A protein surface that mixes greasy and charged side chains poses a double problem: a binder must cover the hydrocarbon without stranding the charges away from water. The site considered here, on a bacterial HTH TetR-type domain-containing protein, is such a surface, and its partner is a helical minibinder of 65 residues. All structures and binding outcomes described here are computational predictions, not experimental measurements.

Target sequence: MTDAAPQRSDALKNREAILQVAHDALAESPNASLNSIAKRAGVGPGTLYRHFPTREALLLEVHQHDVKRLVASVPDVLAAHAPLDALRQWFTTLASYVRIKHGLGDALHSAAAQEAVSASWPPVTAAVGQLLDACERAGEVRPGIDPVDVIMLLSCLWRTPDTPEGAAQAQRLLELAIDGFRP

Starting binder: WKEAIRRALENPDPDEGVEILVDEIFREDDKFVRVHLVDVLMDYAERNGIDADEALRRLIEALRQ

Predicted structure:
Amino acid sequence: MTDAAPQRSDALKNREAILQVAHDALAESPNASLNSIAKRAGVGPGTLYRHFPTREALLLEVHQHDVKRLVASVPDVLAAHAPLDALRQWFTTLASYVRIKHGLGDALHSAAAQEAVSASWPPVTAAVGQLLDACERAGEVRPGIDPVDVIMLLSCLWRTPDTPEGAAQAQRLLELAIDGFRP
Amino acid sequence: WKEAIRRALENPDPDEGVEILVDEIFREDDKFVRVHLVDVLMDYAERNGIDADEALRRLIEALRQ
Repeated sequence: MTDAAPQRSDALKNREAILQVAHDALAESPNASLNSIAKRAGVGPGTLYRHFPTREALLLEVHQHDVKRLVASVPDVLAAHAPLDALRQWFTTLASYVRIKHGLGDALHSAAAQEAVSASWPPVTAAVGQLLDACERAGEVRPGIDPVDVIMLLSCLWRTPDTPEGAAQAQRLLELAIDGFRP
Repeated sequence: WKEAIRRALENPDPDEGVEILVDEIFREDDKFVRVHLVDVLMDYAERNGIDADEALRRLIEALRQ
């Protein structure tokens, strides 16, 4: 018989594991069902429902999970890449996360969802600032670029269609914006 | 900013509509409204046959000023 401590740890891991599985499933198919996500995560539908009573609740938690991971990734991408390449990869990842939720359209229109998205701005802005600071130190971007302006310009990336043509457009728009930041 | 959107959407010249939206983006202090206005600009450009690259280039030029 297992004691209660492993069960509590398993419940916390179940939530985070469900969120990662949901992220992966939604990235592959925006129409992924809650039941298919539960099966893929190795949990029963009742377990999924207890964690995420609605599809909106799941999608909102996936958004928050993705933002936290993306913000936390800044040191790793800067260690692995030259600063401007780190900025490129970071924004490409951000665009893919936002496109998942954008593809789900009006499902995230509640006041609670809007407030949660608004709360993402400060840590995202700080992460962009870190990337821009590294780029400036390397001479790859001009000084004085406001992280908010960068987010504003690159917000166009999450509008592009989820097609090969849309991906090519997003890459072209990313490079055009980066050219605008150069000295 | 809502008035600027109406002025742009009602403008018979799409190039002037783009200019109205770009100008308003840089007048606006609220960052969420600025991102919304970028979304409006890109949608406006698409509906009027203006290349997304061209719309973004105009934003970049305004930013460098």

Residues numbered above 100 belong to the target, and all others to the binder. The site is mostly helical, with nonpolar Trp121, Met152, Leu153, Leu173 and Leu176 alongside charged Asp149, Arg159 and Arg172. Each design is made from, and compared with, the baseline, meaning the best binder so far.

## Design 1: V35L + A52H

Val35, in the binder's third helix, lies against Trp121, while Ala52, in the fourth, touches Leu173. Enlarging both is strongly disfavored by the calculation, which finds no reliable binding arrangement. Crowding is a plausible cause, though either swap could be responsible.

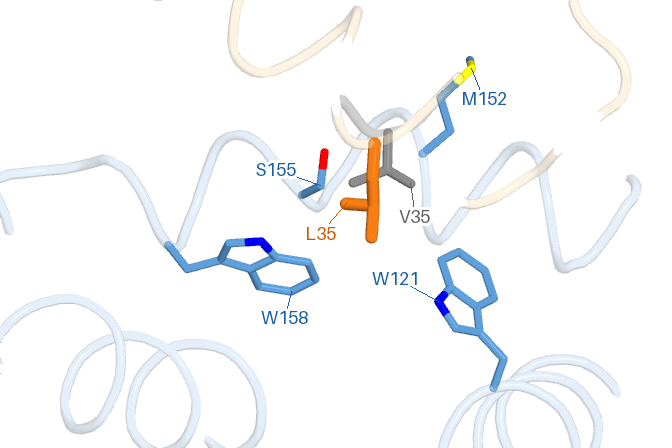
V35L laid onto the baseline pose near Trp121, Met152, Ser155 and Trp158, with the old side chain gray, the new one orange and target residues blue. Dashes in these pictures mark polar contacts in a single prediction; only those that persist from model to model count as bonds in the text.

## Design 2: L56M + I60L

These swaps alter the nonpolar face of helix 4, where Leu56 meets Cys156, Leu173 and Leu176, and Ile60 meets Leu153 and Leu176. Predicted affinity decreases. Met56 only grazes Arg159, Leu60 has no lasting partner, and both the Glu46 salt bridge to Arg159 and the Arg64 hydrogen bond to the Gly180 backbone disappear. Since both replacements are hydrophobic, shape seems to matter here as well as greasiness.

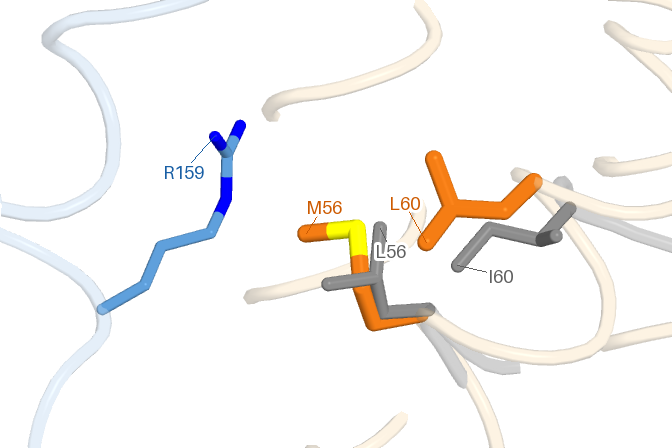
L56M + I60L with Arg159, the old binder laid onto the new pose.

## Design 3: K31L + D53A

Lys31, in helix 3, rests on Trp121, and Asp53, in helix 4, forms a salt bridge with Arg172. With both charges removed, the binder is predicted to bind better, and it becomes the baseline.

Leu31 keeps Trp121 and adds Val148 and Ile151, whereas Ala53 merely brushes Leu173 and Leu176. Nearby, Val35 trades Trp121 for Trp158, and Val38 gains Cys156. Leucine probably suits this nonpolar patch better than a charge that prefers water, but the two swaps cannot be credited separately.

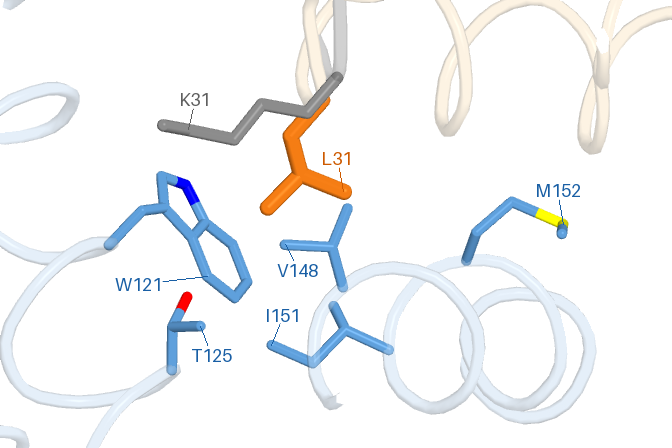
K31L among Trp121, Thr125, Val148, Ile151 and Met152.

## Design 4: I25V + I60K

One swap shortens Ile25, which sits on Met152 from helix 2; the other puts a charge in place of Ile60, against Leu153 and Leu176. The design scores far below the baseline and has no dependable pose. Burying lysine between leucines is likely to be costly, and the smaller valine may add to the loss.

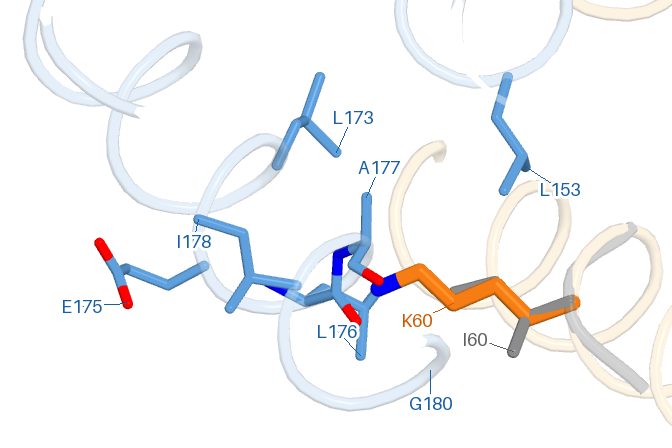
I60K laid onto the baseline pose, with target residues including Leu153 and Leu176.

## Design 5: V38R + L63F

Val38 covers Met152 and Cys156 from helix 3, and Leu63 touches Asp149 from the end of helix 4. The modelled interface deteriorates, although both new residues find partners. Arg38 hydrogen-bonds to Ser155 and the Met152 backbone, and Phe63 reaches Arg142, Ile145, Asp149, Leu153 and Phe181.

However, Arg38 comes close to the like charge of Arg159, Val35 loses Ser155 and Trp158, and Met42 loses Cys156. Repulsion and loosened packing may outweigh the gains.

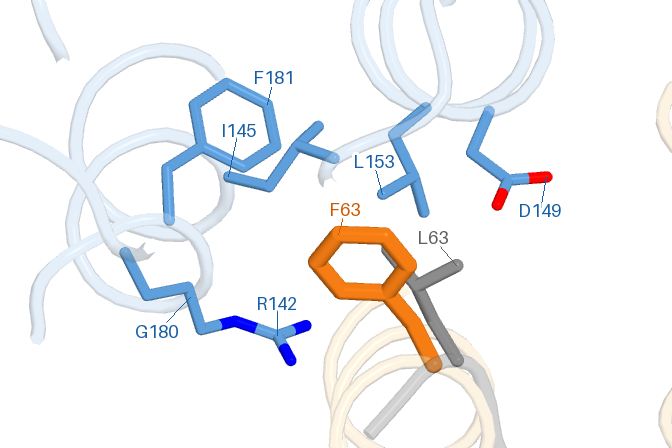
L63F with Arg142, Ile145, Asp149, Leu153, Gly180 and Phe181.

## Design 6: V38L + L63S

Here Val38, on Met152 and Cys156, grows by a carbon, while Leu63, beside Asp149, becomes small and polar. The pair is predicted to bind much worse, with no trustworthy complex. Leucine may be too large for the valine's place, or serine may leave a gap at the end of helix 4.

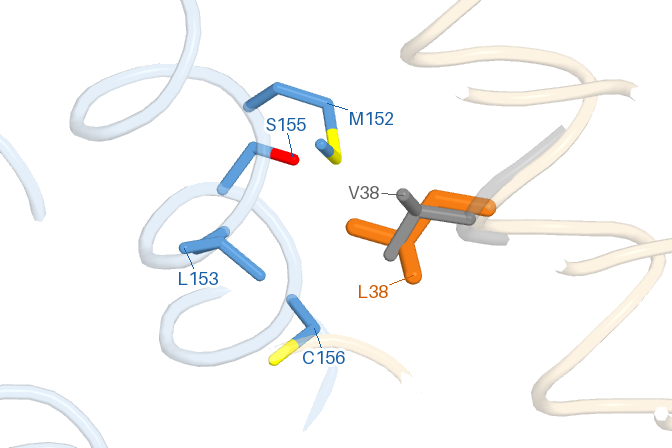
V38L with Met152, Leu153, Ser155 and Cys156.

## Design 7: D39V + L59F

Asp39 in helix 3 forms a salt bridge with Arg159, and Leu59 in helix 4 leans on Leu153. Predicted affinity decreases sharply, and the binder's placement becomes uncertain. Valine cannot pair with a charge, and an aromatic ring may not fit where leucine does; either could explain the result.

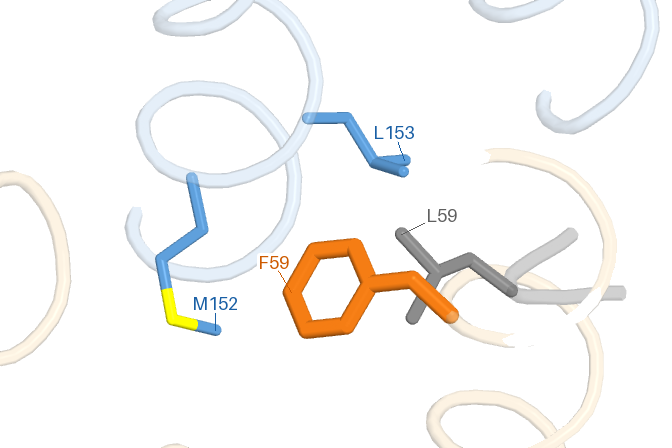
L59F beside Met152 and Leu153.

## Design 8: I25K + A52F

Lysine replaces Ile25 against Met152, and phenylalanine replaces Ala52 against Leu173. The calculation heavily disfavors this design and settles on no convincing pose. As in design 1, a ring at position 52 may lack room, but the charge introduced on a nonpolar contact is just as plausible a cause.

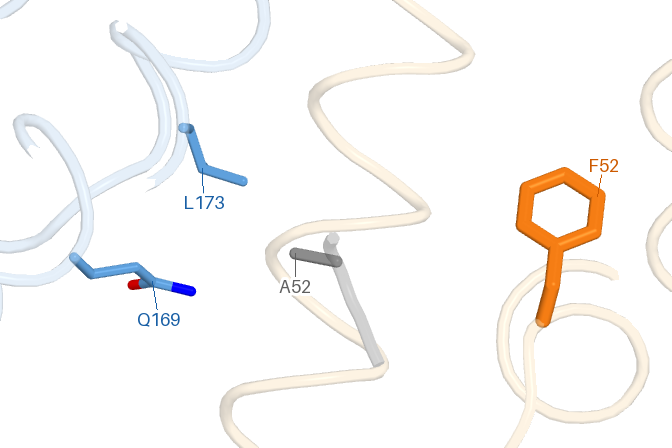
A52F laid onto the baseline pose near Gln169 and Leu173.

## Design 9: I25L + L31Q

Ile25, on Met152, changes to its isomer, and Leu31, on Trp121, Val148 and Ile151, becomes an amide. The result scores far below the baseline. Leu25 still meets Met152, and Arg34 gains Val148, but Gln31 holds only Val148 and Ile151. Losing Trp121 and bringing a polar group into this patch offer a likely explanation, although altered packing at position 25 may contribute.

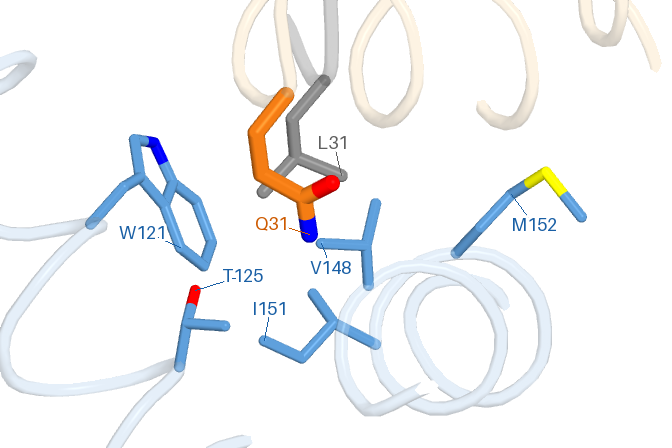
L31Q with Trp121, Thr125, Val148, Ile151 and Met152.

## Design 10: E46S + L59A

Both swaps shorten a side chain: Glu46 in helix 3, which pairs with Arg159, and Leu59, which touches Leu153. This binder is predicted to bind far worse, and the model cannot place it with confidence. Presumably the missing salt bridge, a cavity beside Leu153, or both undermine the fit.

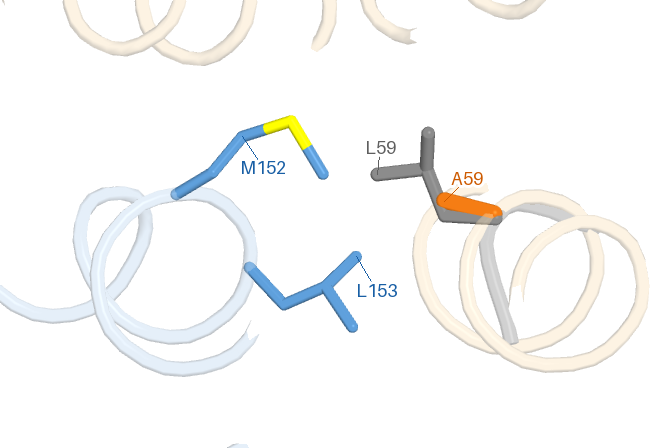
L59A beside Met152 and Leu153.

## Design 11: V38M + I60P

Methionine takes the place of Val38 on Met152 and Cys156, and proline that of Ile60 on Leu153 and Leu176. The modelled interface deteriorates severely, leaving no credible arrangement. Proline lacks the backbone hydrogen that a helix needs and may distort helix 4, so little can be concluded about methionine.

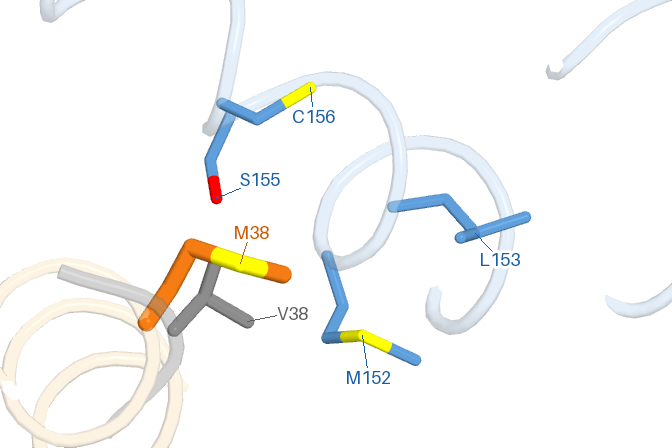
V38M laid onto the baseline pose near Met152, Leu153, Ser155 and Cys156.

## Design 12: A53Q + R57L

In helix 4, Ala53 skims Leu173 and Leu176, while Arg57 lies against Leu176. Predicted affinity is essentially unchanged, and the baseline stays. Gln53 now rests on Leu176, and Leu57 scarcely reaches it. One contact may offset the other, or these positions may simply be tolerant.

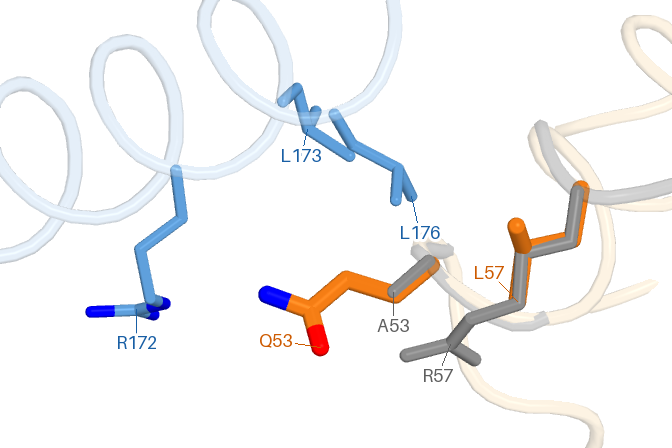
A53Q + R57L with Arg172, Leu173 and Leu176.

## Design 13: L31M + R64T

Leu31 contacts Trp121, Val148 and Ile151. Arg64, near the binder's C-terminus, hydrogen-bonds to the Gly180 backbone despite lying close to positive Arg142. Swapping both is disfavored by the calculation.

Met31 retains the leucine's partners, but Thr64 makes only glancing contact with Arg142 and Gly180. The hydrogen bond may be worth more than relief from repulsion, though methionine's flexibility could also carry a cost.

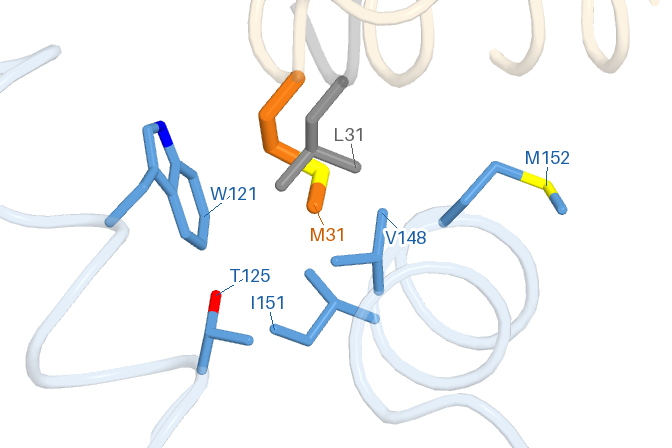
L31M with Trp121, Thr125, Val148, Ile151 and Met152.

## Design 14: I25E + L56A

Ile25, on Met152, becomes an acid, and Leu56, on Cys156, Leu173 and Leu176, shrinks to alanine. Predicted affinity decreases greatly, and no well-defined complex emerges. Both swaps give up hydrophobic contact, probably too much for the interface to absorb.

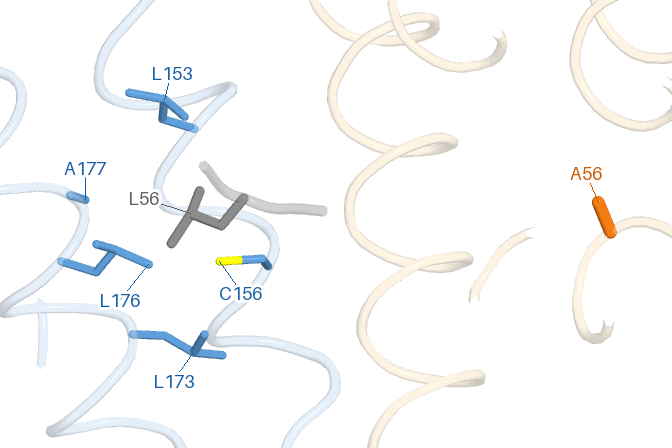
L56A laid onto the baseline pose near Leu153, Cys156, Leu173, Leu176 and Ala177.

## Design 15: A52D + R57Y

Ala52 touches Leu173 and Arg57 touches Leu176 before these swaps. The design scores below the baseline. Asp52 keeps Leu173 and adds a hydrogen bond to Gln169 and a salt bridge with Arg172, but Tyr57 hardly meets Leu176, and Val38 loses Cys156. The new polar bonds may not repay the lost packing and the cost of stripping water from the aspartate.

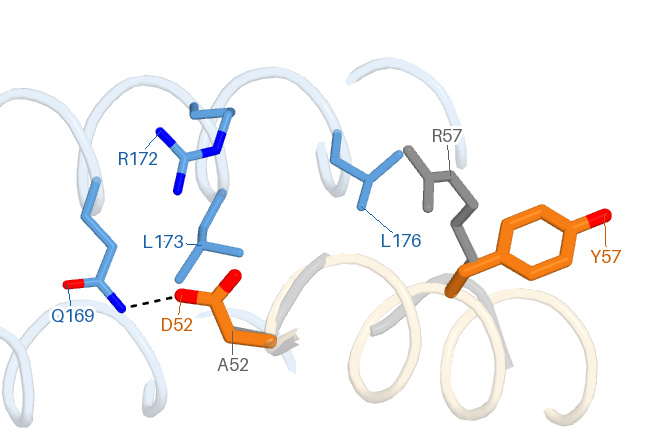
A52D + R57Y with Gln169, Arg172, Leu173 and Leu176.

## Design 16: F32Q + E54D

Phe32 in helix 3 touches Ser118 and Trp121 in the starting binder but has no steady partner in the baseline; Glu54 in helix 4 has none either. Predicted affinity increases, and both swaps are kept.

Gln32 rests against Ser118 and hydrogen-bonds to it, Val35 regains Trp121, and Asp54 stays clear of the target. An amide plausibly suits the serine hydroxyl better than an idle ring, although an indirect contribution from Asp54 cannot be excluded.

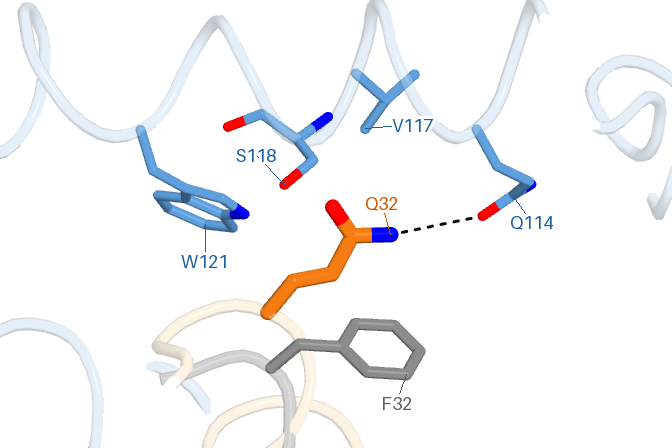
F32Q with Gln114, Val117, Ser118 and Trp121.

## The resulting binder

Design 16 is the best overall. It carries K31L + F32Q + D53A + E54D, is predicted to bind far better than the starting binder, and has a confidently modelled interface.

Final binder: WKEAIRRALENPDPDEGVEILVDEIFREDDLQVRVHLVDVLMDYAERNGIDAADALRRLIEALRQ

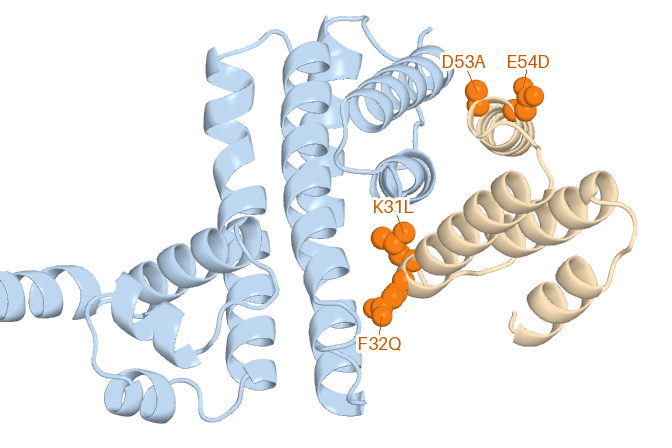
The whole final complex, with the target pale blue, the binder pale orange and side chains that differ from the start as orange spheres.

## What the target asks of a binder

The predictions favor a closely fitted nonpolar center, with the caution that every swap is tested in a pair. Ile25, Phe26 and Val38 cover Met152, while Leu56, Leu59 and Ile60 cover the surface formed by Leu153, Cys156, Leu173 and Leu176. Toward Trp121, the calculation prefers leucine at position 31, reaching Val148 and Ile151, with a compact valine at 35. Position 52 fares best as alanine, and 63 as leucine.

Around that center, the favored designs offer complementary polar groups: Asp39, Asp43 and Glu46 for Arg159, Arg34 for Asp149, Gln32 for Ser118 and Arg64 for the Gly180 backbone. A salt bridge to Arg172 appears dispensable, and positions 53 and 57 allow some variation.

The predictions argue against charges on the nonpolar contacts, a positive group near Arg159, proline within helix 4, and enlarging or trimming the closely packed side chains. Added contacts appear to be a poor bargain when they loosen the packing already in place.